Fitting a nanobody to a bacterial gliding motility protein

The site on this bacterial gliding motility protein poses a mixed chemical problem. Nonpolar side chains, which favor being covered, lie beside acidic ones, which need water or a polar partner. A binder has to accommodate both.

The target sequence is: MLIDMAGNVIVTVDNGVKKRDMYSLAALAAANFGAMCSMAKIVGEDEFSLLFHKGQKENIYFSRVNDEFLLINIFNNDVTLGFLRLKMAQVIEELSSVLD

The starting binder, a nanobody, is: QVQLVESGGGLVQAGGSLRLSCAASGRTFSINQVGWFRQAQGKEREFVATIMLSFGYPYYTNSVKGRFTISRDDATNTVYLQMNSLKPEDTAIYYCAAALKMTTSPSRFEANAPYWGQGTQVTVSS

Backbone model:
């Protein structure tokens, strides 16, 4: 899902069987990302290079597109984080041509 | 080079409706965001609505939410602003603008939009 830093949902793509409350998830994801950026600065980093929440069944991966936009991926354990990171790097490169 | 032409302005009574059109011509494939601004006499230009064309994502200023709807027709390269429940305070010259890259910030959109129409007058009488 593509969101802005305020938690507005710009685009969602749902390949899952269950429907989720994507609006609540987007708001929480934006807040979580902001808190992690603040925490990174406290420990002497500009940002953390990997933001990933591991669950028993579902996982969440955060990708910064630029200063305004985030990609949020929810995926099950059939998808490896390494493969997802490679695909998201490609998606971010494509998005950078059309996002400010 | 892109040219933008607004149309659909006019005089309407309070509570009435108008639909503004912004027709784009030229190298329109490079445009990714279109928006509407308005300027009342003696006031600064203000943001009204915008649409991110690739995503179909609309955004509105608070004073027009629920009354105005922005939409597009890709076949004609035209963006519309449907204005319902018009109020005298909606009276202004309405400008269409287009940008090469999308942003959720109205001020960044305004600052970076290279293409602007000439404006169309909307007058709402009481």
């Amino acid at each position: 899902m593509l969101i802005d830093m305020a938690g507005n949902v710009i685009v969602t793509v749902d390949n899952g069987v269950k429907k989720r409350d994507m609006y609540s998830l987007a708001a929480l994801a934006a807040a979580n990302f902001g808190a992690m950026c603040s925490m990174a600065k406290i420990v002497g980093e500009d940002e953390f290079s990997l933001l990933f929440h591991k669950g028993q069944k579902e996982n969440i991966y955060f990708s910064r597109v630029n200063d305004e936009f985030l990609l949020i991926n929810i995926f099950n354990n059939d998808v490896t984080l390494g493969f997802l990171r490679l695909k998201m790097a490609q998606v971010i490169e494509e998005l950078s041509s059309v996002l400010d | 080079q892109v040219q933008l032409v607004e149309s659909g302005g006019g005089l309407v009574q309070a509570g009435g409706s108008l639909r503004l059109s912004c027709a784009a011509s030229g190298r329109t494939f490079s445009i990714n965001q279109v928006g509407w601004f308005r300027q009342a006499q003696g006031k600064e230009r203000e943001f009204v609505a915008t649409i991110m064309l690739s995503f179909g994502y609309p955004y509105y200023t608070n004073s027009v939410k629920g009354r105005f709807t922005i939409s597009r027709d890709d076949a004609t390269n035209t963006v519309y602003l449907q204005m319902n429940s018009l109020k005298p305070e909606d009276t202004a010259i309405y400008y269409c603008a287009a940008a090469l890259k999308m942003t959720t910030s109205p001020s960044r959109f305004e600052a970076n939009a290279p293409y602007w129409g000439q404006g169309t007058q909307v007058t709402v009488s009481s």

Residues are numbered sequentially along each chain, without an antibody numbering scheme. All structures and binding outcomes here are computed, not measured.

Initially, the binder's CDR2 loop lies against target L2, I10, V11, F69 and L99. Its CDR3 spans target D4, E68, F69 and the stretch from V98 to D100, while CDR1 touches V98. Each mutant carries one substitution and is compared with the incumbent, the best design so far.

Binder Y57, in CDR2, rests against target I10. If Y57H is engineered into this binder, the target is predicted to find it a tighter partner. The histidine keeps the I10 contact and hydrogen-bonds to the backbone of target V9. Nearby, binder M52 reaches I10, F55 reaches target L95 and Y59 hydrogen-bonds to target D4, although T104 loses touch with D4. The smaller ring may let the loop settle more closely. Y57H is carried forward.

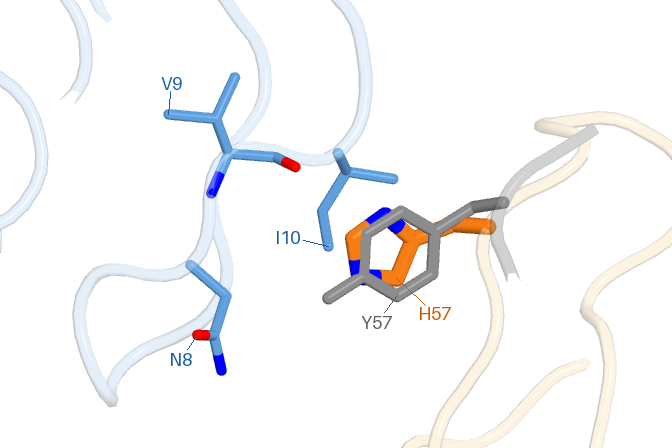
Y57H near target N8, V9 and I10, with the old side chain gray, the new one orange and target residues blue. Here and below, any dashes link polar atoms that lie close in one sampled model; the description keeps to bonds found in a majority of the models.

M52R alters a CDR2 methionine that lies against target I10 and F69. In our computational screen, it is predicted to weaken binding severely. No reliable bound arrangement emerges, so the arginine's contacts are unknown. A charged group is probably hard to accommodate against these nonpolar side chains.

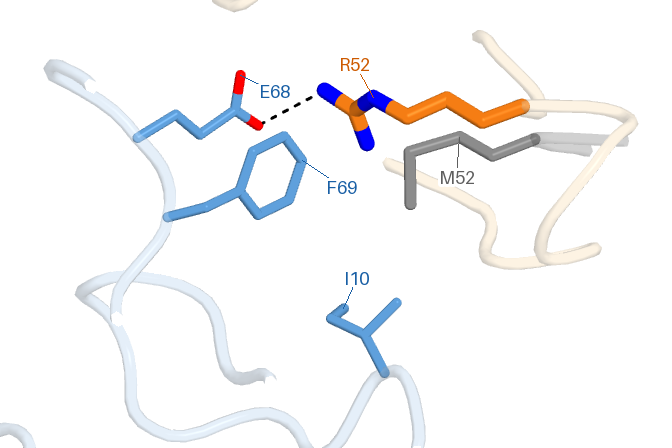
M52R with target I10, E68 and F69.

Consider Y59A, which removes the CDR2 tyrosine that hydrogen-bonds to target D4. Relative to the incumbent, predicted affinity is lowered. Alanine makes no persistent target contact. Binder M52 also loses I10, F55 loses L95, and T104 shifts its packing from target E68 to D4. These scattered changes suggest that the side chain's bulk supports its neighbors, so the hydrogen bond need not be the explanation.

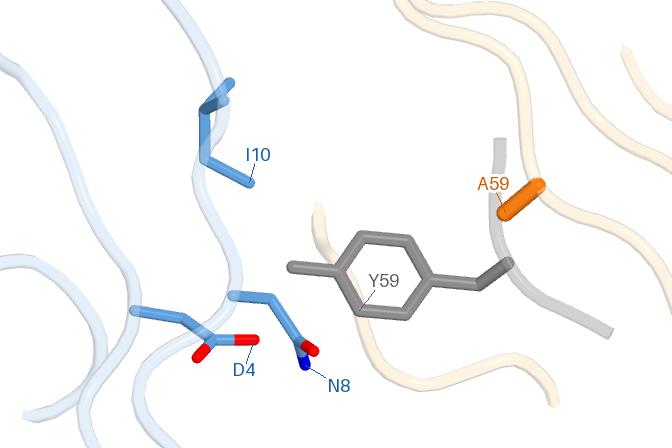
Y59A with target D4, N8 and I10.

Binder F55, in CDR2, nestles among target L2, I10, V11, L95 and L99. As a result of F55W, modelled affinity holds roughly steady. Tryptophan keeps most of those partners but exchanges L95 for F69. This broad nonpolar patch seems to accept either aromatic ring, and the incumbent retains phenylalanine.

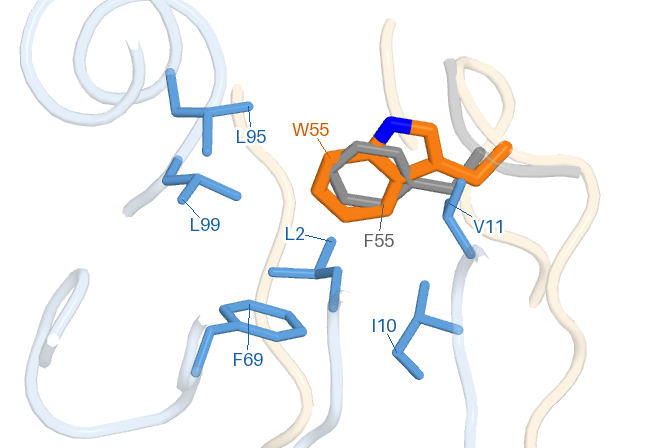
F55W with target L2, I10, V11, F69, L95 and L99.

In CDR3, binder T104 lies against target E68 and F69 and makes a backbone hydrogen bond to E68. The T104I variant gains predicted affinity. Isoleucine keeps the same partners and the backbone bond, while binder M52 slips away from I10. No new contact explains the gain, but replacing a hydroxyl with hydrocarbon plausibly covers the F69 ring better. The incumbent becomes Y57H+T104I.

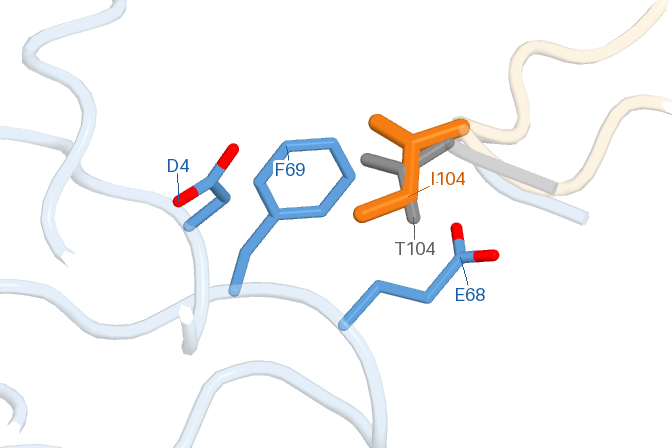
T104I with target D4, E68 and F69.

I104N changes that same residue, now an isoleucine against target E68 and F69. With it, the target is expected to find the binder a looser partner. Asparagine keeps the backbone bond and the F69 contact and hydrogen-bonds to target D4, but it stops packing against E68, and binder Y59 loses its own bond to D4. The amide apparently just trades one polar interaction for another while giving up nonpolar surface.

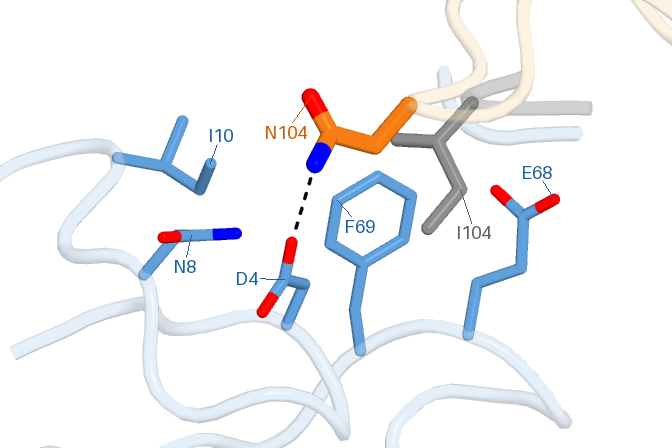
I104N with target D4, N8, I10, E68 and F69.

Binder S54, in CDR2, has no lasting contact with the target. In our screen, S54R is predicted to leave binding essentially unchanged. The arginine reaches target V98 but forms no salt bridge. A flexible side chain brushing the edge of the site probably contributes little, and serine stays.

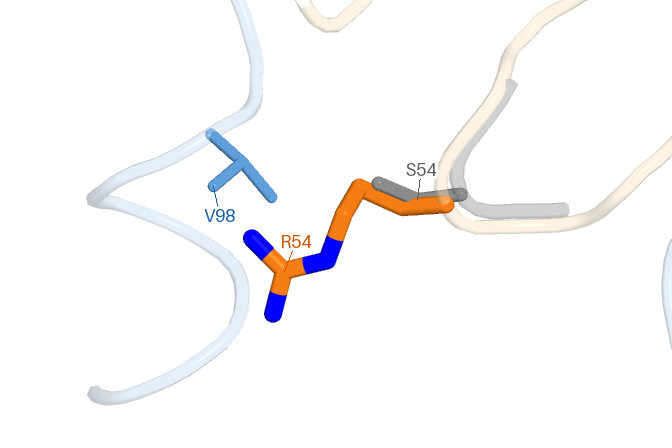
S54R with target V98.

Consider T103V, at a CDR3 threonine that hydrogen-bonds to target E68 and sits against D100. Computed affinity falls far below the incumbent's, and the complex can no longer be modelled with confidence. Valine has nearly the shape of threonine, with a methyl in place of the hydroxyl, so the hydroxyl is the likely missing ingredient between these acidic residues. Adjacent positions in one loop can call for opposite chemistry.

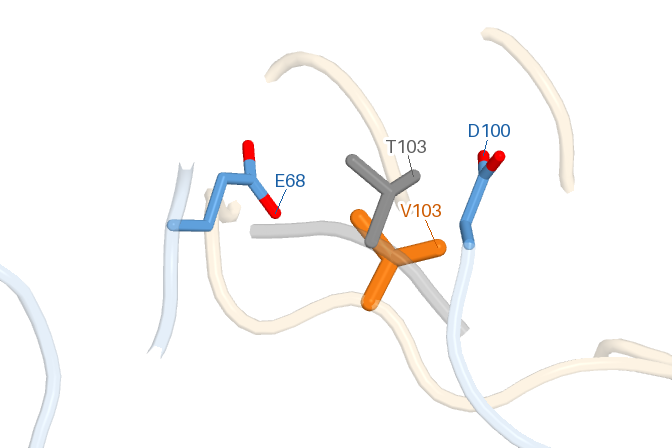
T103V with target E68 and D100.

Binder M52 now touches only target F69. As a result of M52L, predicted affinity increases. Leucine also touches only F69, so the contacts do not account for the difference. Its branched, less flexible side chain may fit the ring better or cost less to hold still. The incumbent becomes Y57H+T104I+M52L.

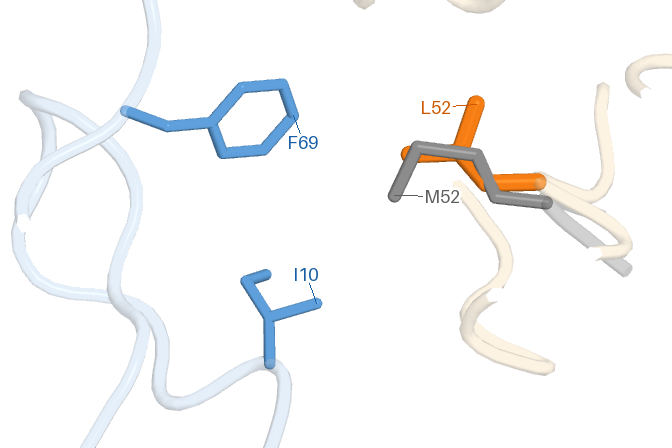
M52L with target I10 and F69.

Binder P58, in CDR2, makes no consistent target contact. The P58A variant keeps about the same predicted affinity. Alanine does not engage the target either, and the loop seems not to depend on proline's rigidity. The substitution is not carried forward.

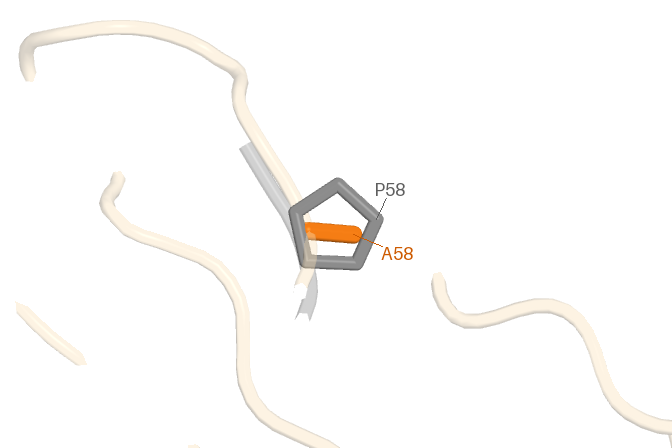
P58A, with no target residue close enough to be drawn.

Binder H57 rests on target I10, its earlier bond to V9 no longer evident. If H57W is introduced, the target is predicted to find the binder a much looser partner. The model yields no trustworthy placement for this mutant. With histidine favored over tyrosine and tryptophan faring so poorly, space beside I10 appears limited.

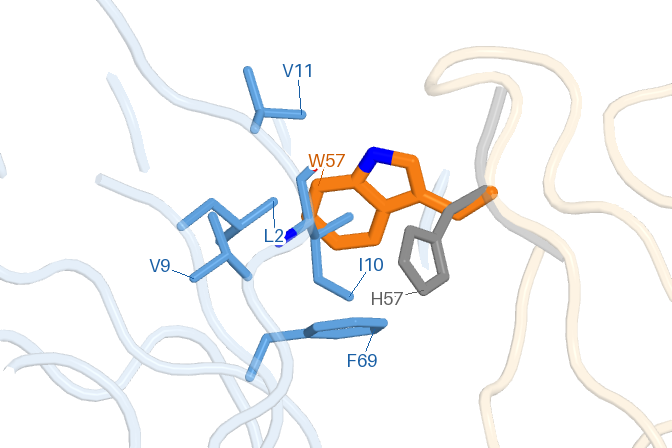
H57W laid onto the earlier design's pose, with target L2, V9, I10, V11 and F69.

L52K replaces the binder leucine that lies on target F69. The screen predicts that it weakens binding drastically, and the binding geometry becomes uncertain. Lysine thus echoes arginine at this position. Although the target has acidic residues in the vicinity, this spot probably strips water from a positive charge without offering it a partner.

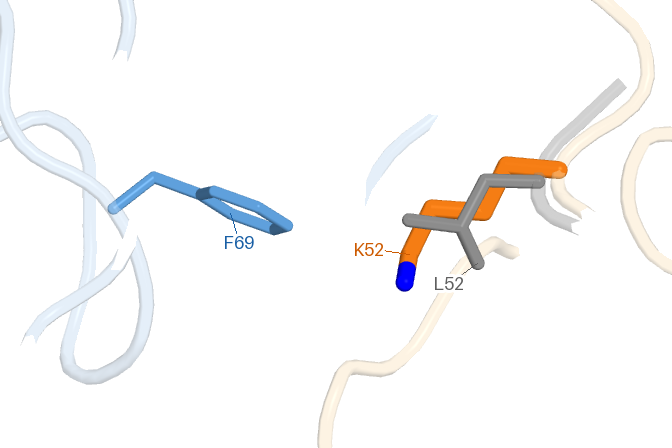
L52K laid onto the earlier design's pose, with target F69.

Consider M102F. This CDR3 methionine lies against target V98 and L99, and its backbone hydrogen-bonds to the backbones of V98 and D100. Predicted affinity is sharply lowered relative to the incumbent. Phenylalanine preserves those interactions and adds target F69, but binder F55 loses L95 and L99. The rigid ring may crowd F55 off part of its patch, a reminder to check the neighbors whenever a residue gains a contact.

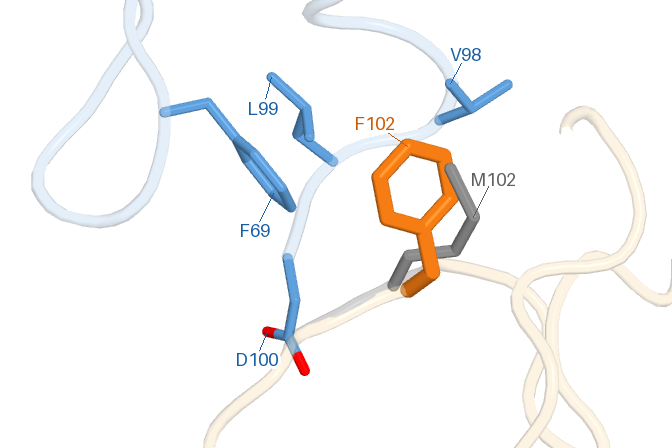
M102F with target F69, V98, L99 and D100.

Binder Y59 still hydrogen-bonds to target D4. With Y59L, expected affinity holds about level. Leucine has no stable target contact, while binder H57 gains a hydrogen bond to the backbone of target I10. The D4 bond therefore looks dispensable. Leucine may supply bulk that alanine lacked, or the new bond may compensate, though the two mutants were made from different incumbents. Tyrosine is retained.

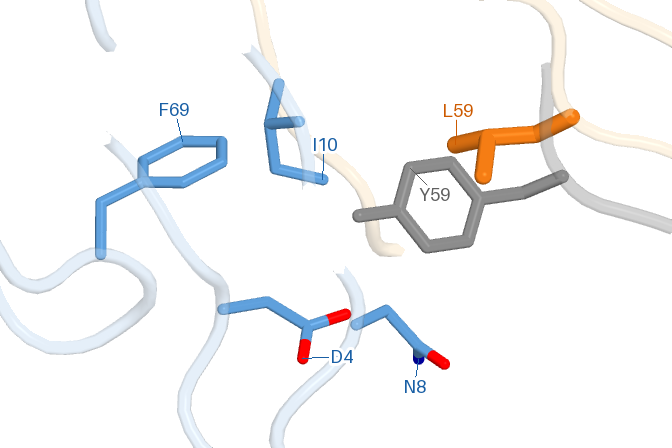
Y59L with target D4, N8, I10 and F69.

In CDR3, binder S105 makes a backbone hydrogen bond to target E68. The S105F variant loses predicted affinity. The ring leans on E68, but the backbone bond disappears, and binder T103 and N112 both lose their contacts with target D100. A bulky group here probably shifts the loop and disturbs its polar interactions.

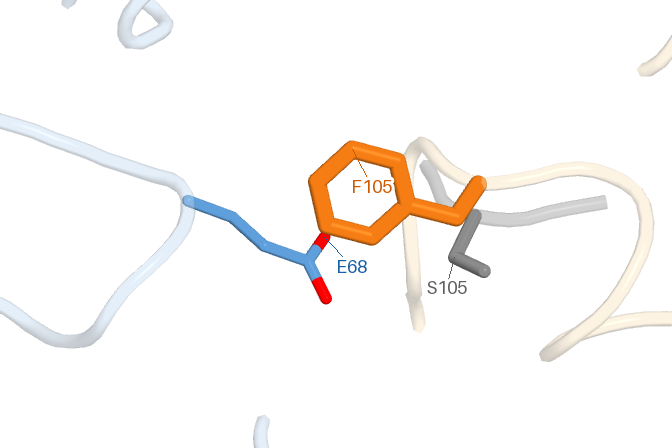
S105F with target E68.

Binder K101, also in CDR3, lies along target V98, L99 and D100. If K101W is engineered in, the target is predicted to find the binder a far looser partner. No dependable complex is obtained, which leaves the cause open. Tryptophan may be too wide for the space that lysine occupies, and it removes a positive charge near the acidic D100.

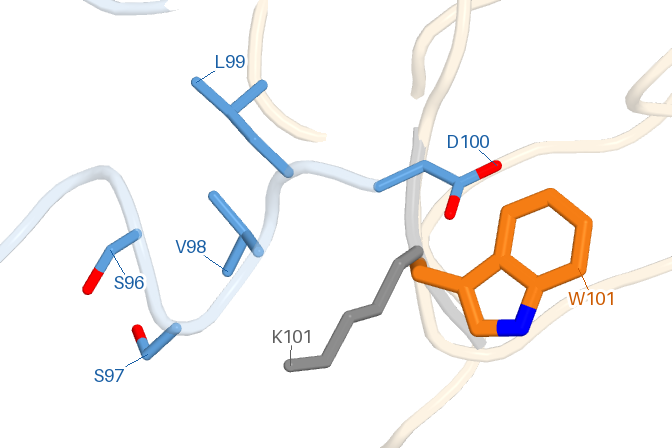
K101W laid onto the earlier design's pose, with target S96, S97, V98, L99 and D100.

The best design overall is Y57H+T104I+M52L. It is predicted to bind far better than the starting nanobody, although confidence in its modelled interface is only moderate.

Its sequence is: QVQLVESGGGLVQAGGSLRLSCAASGRTFSINQVGWFRQAQGKEREFVATILLSFGHPYYTNSVKGRFTISRDDATNTVYLQMNSLKPEDTAIYYCAAALKMTISPSRFEANAPYWGQGTQVTVSS

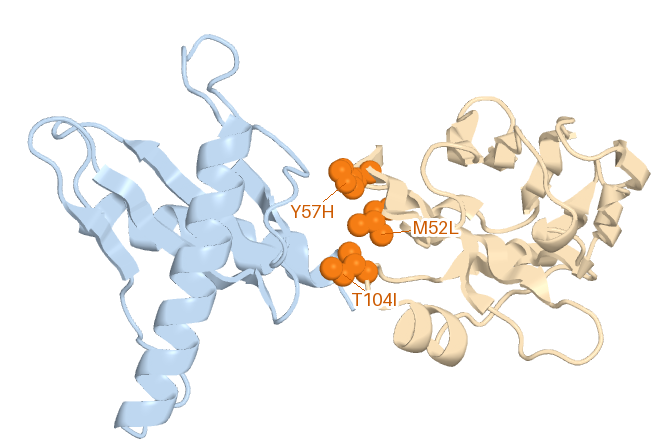
The whole final complex, with the target pale blue, the binder pale orange and the side chains that differ from the start as orange spheres.

Against this target, the predictions favor nonpolar side chains of moderate size around F69, namely leucine at binder position 52 and isoleucine at 104. The patch formed by target L2, I10, V11 and L99 accepts phenylalanine or tryptophan at binder 55, while the compact histidine ring suits 57, beside target I10. Binder 59 tolerates tyrosine or leucine better than alanine, and the substitutions tried at 54 and 58 make little difference.

Along target V98 to D100, the models favor keeping the slender, flexible binder K101 and M102, with the backbone hydrogen bonds of M102 intact. The acidic residues call for polar partners: the hydroxyl of binder T103 and a small S105 at target E68. Binder R108 also forms salt bridges with target D67 and E68, and N112 hydrogen-bonds to D100, though neither was varied.

The predictions argue against a positive charge at binder 52, a polar amide at 104, loss of the hydroxyl at 103, and large aromatic replacements at 57, 101, 102 and 105. What they favor is a close nonpolar fit that leaves the neighboring polar interactions in place.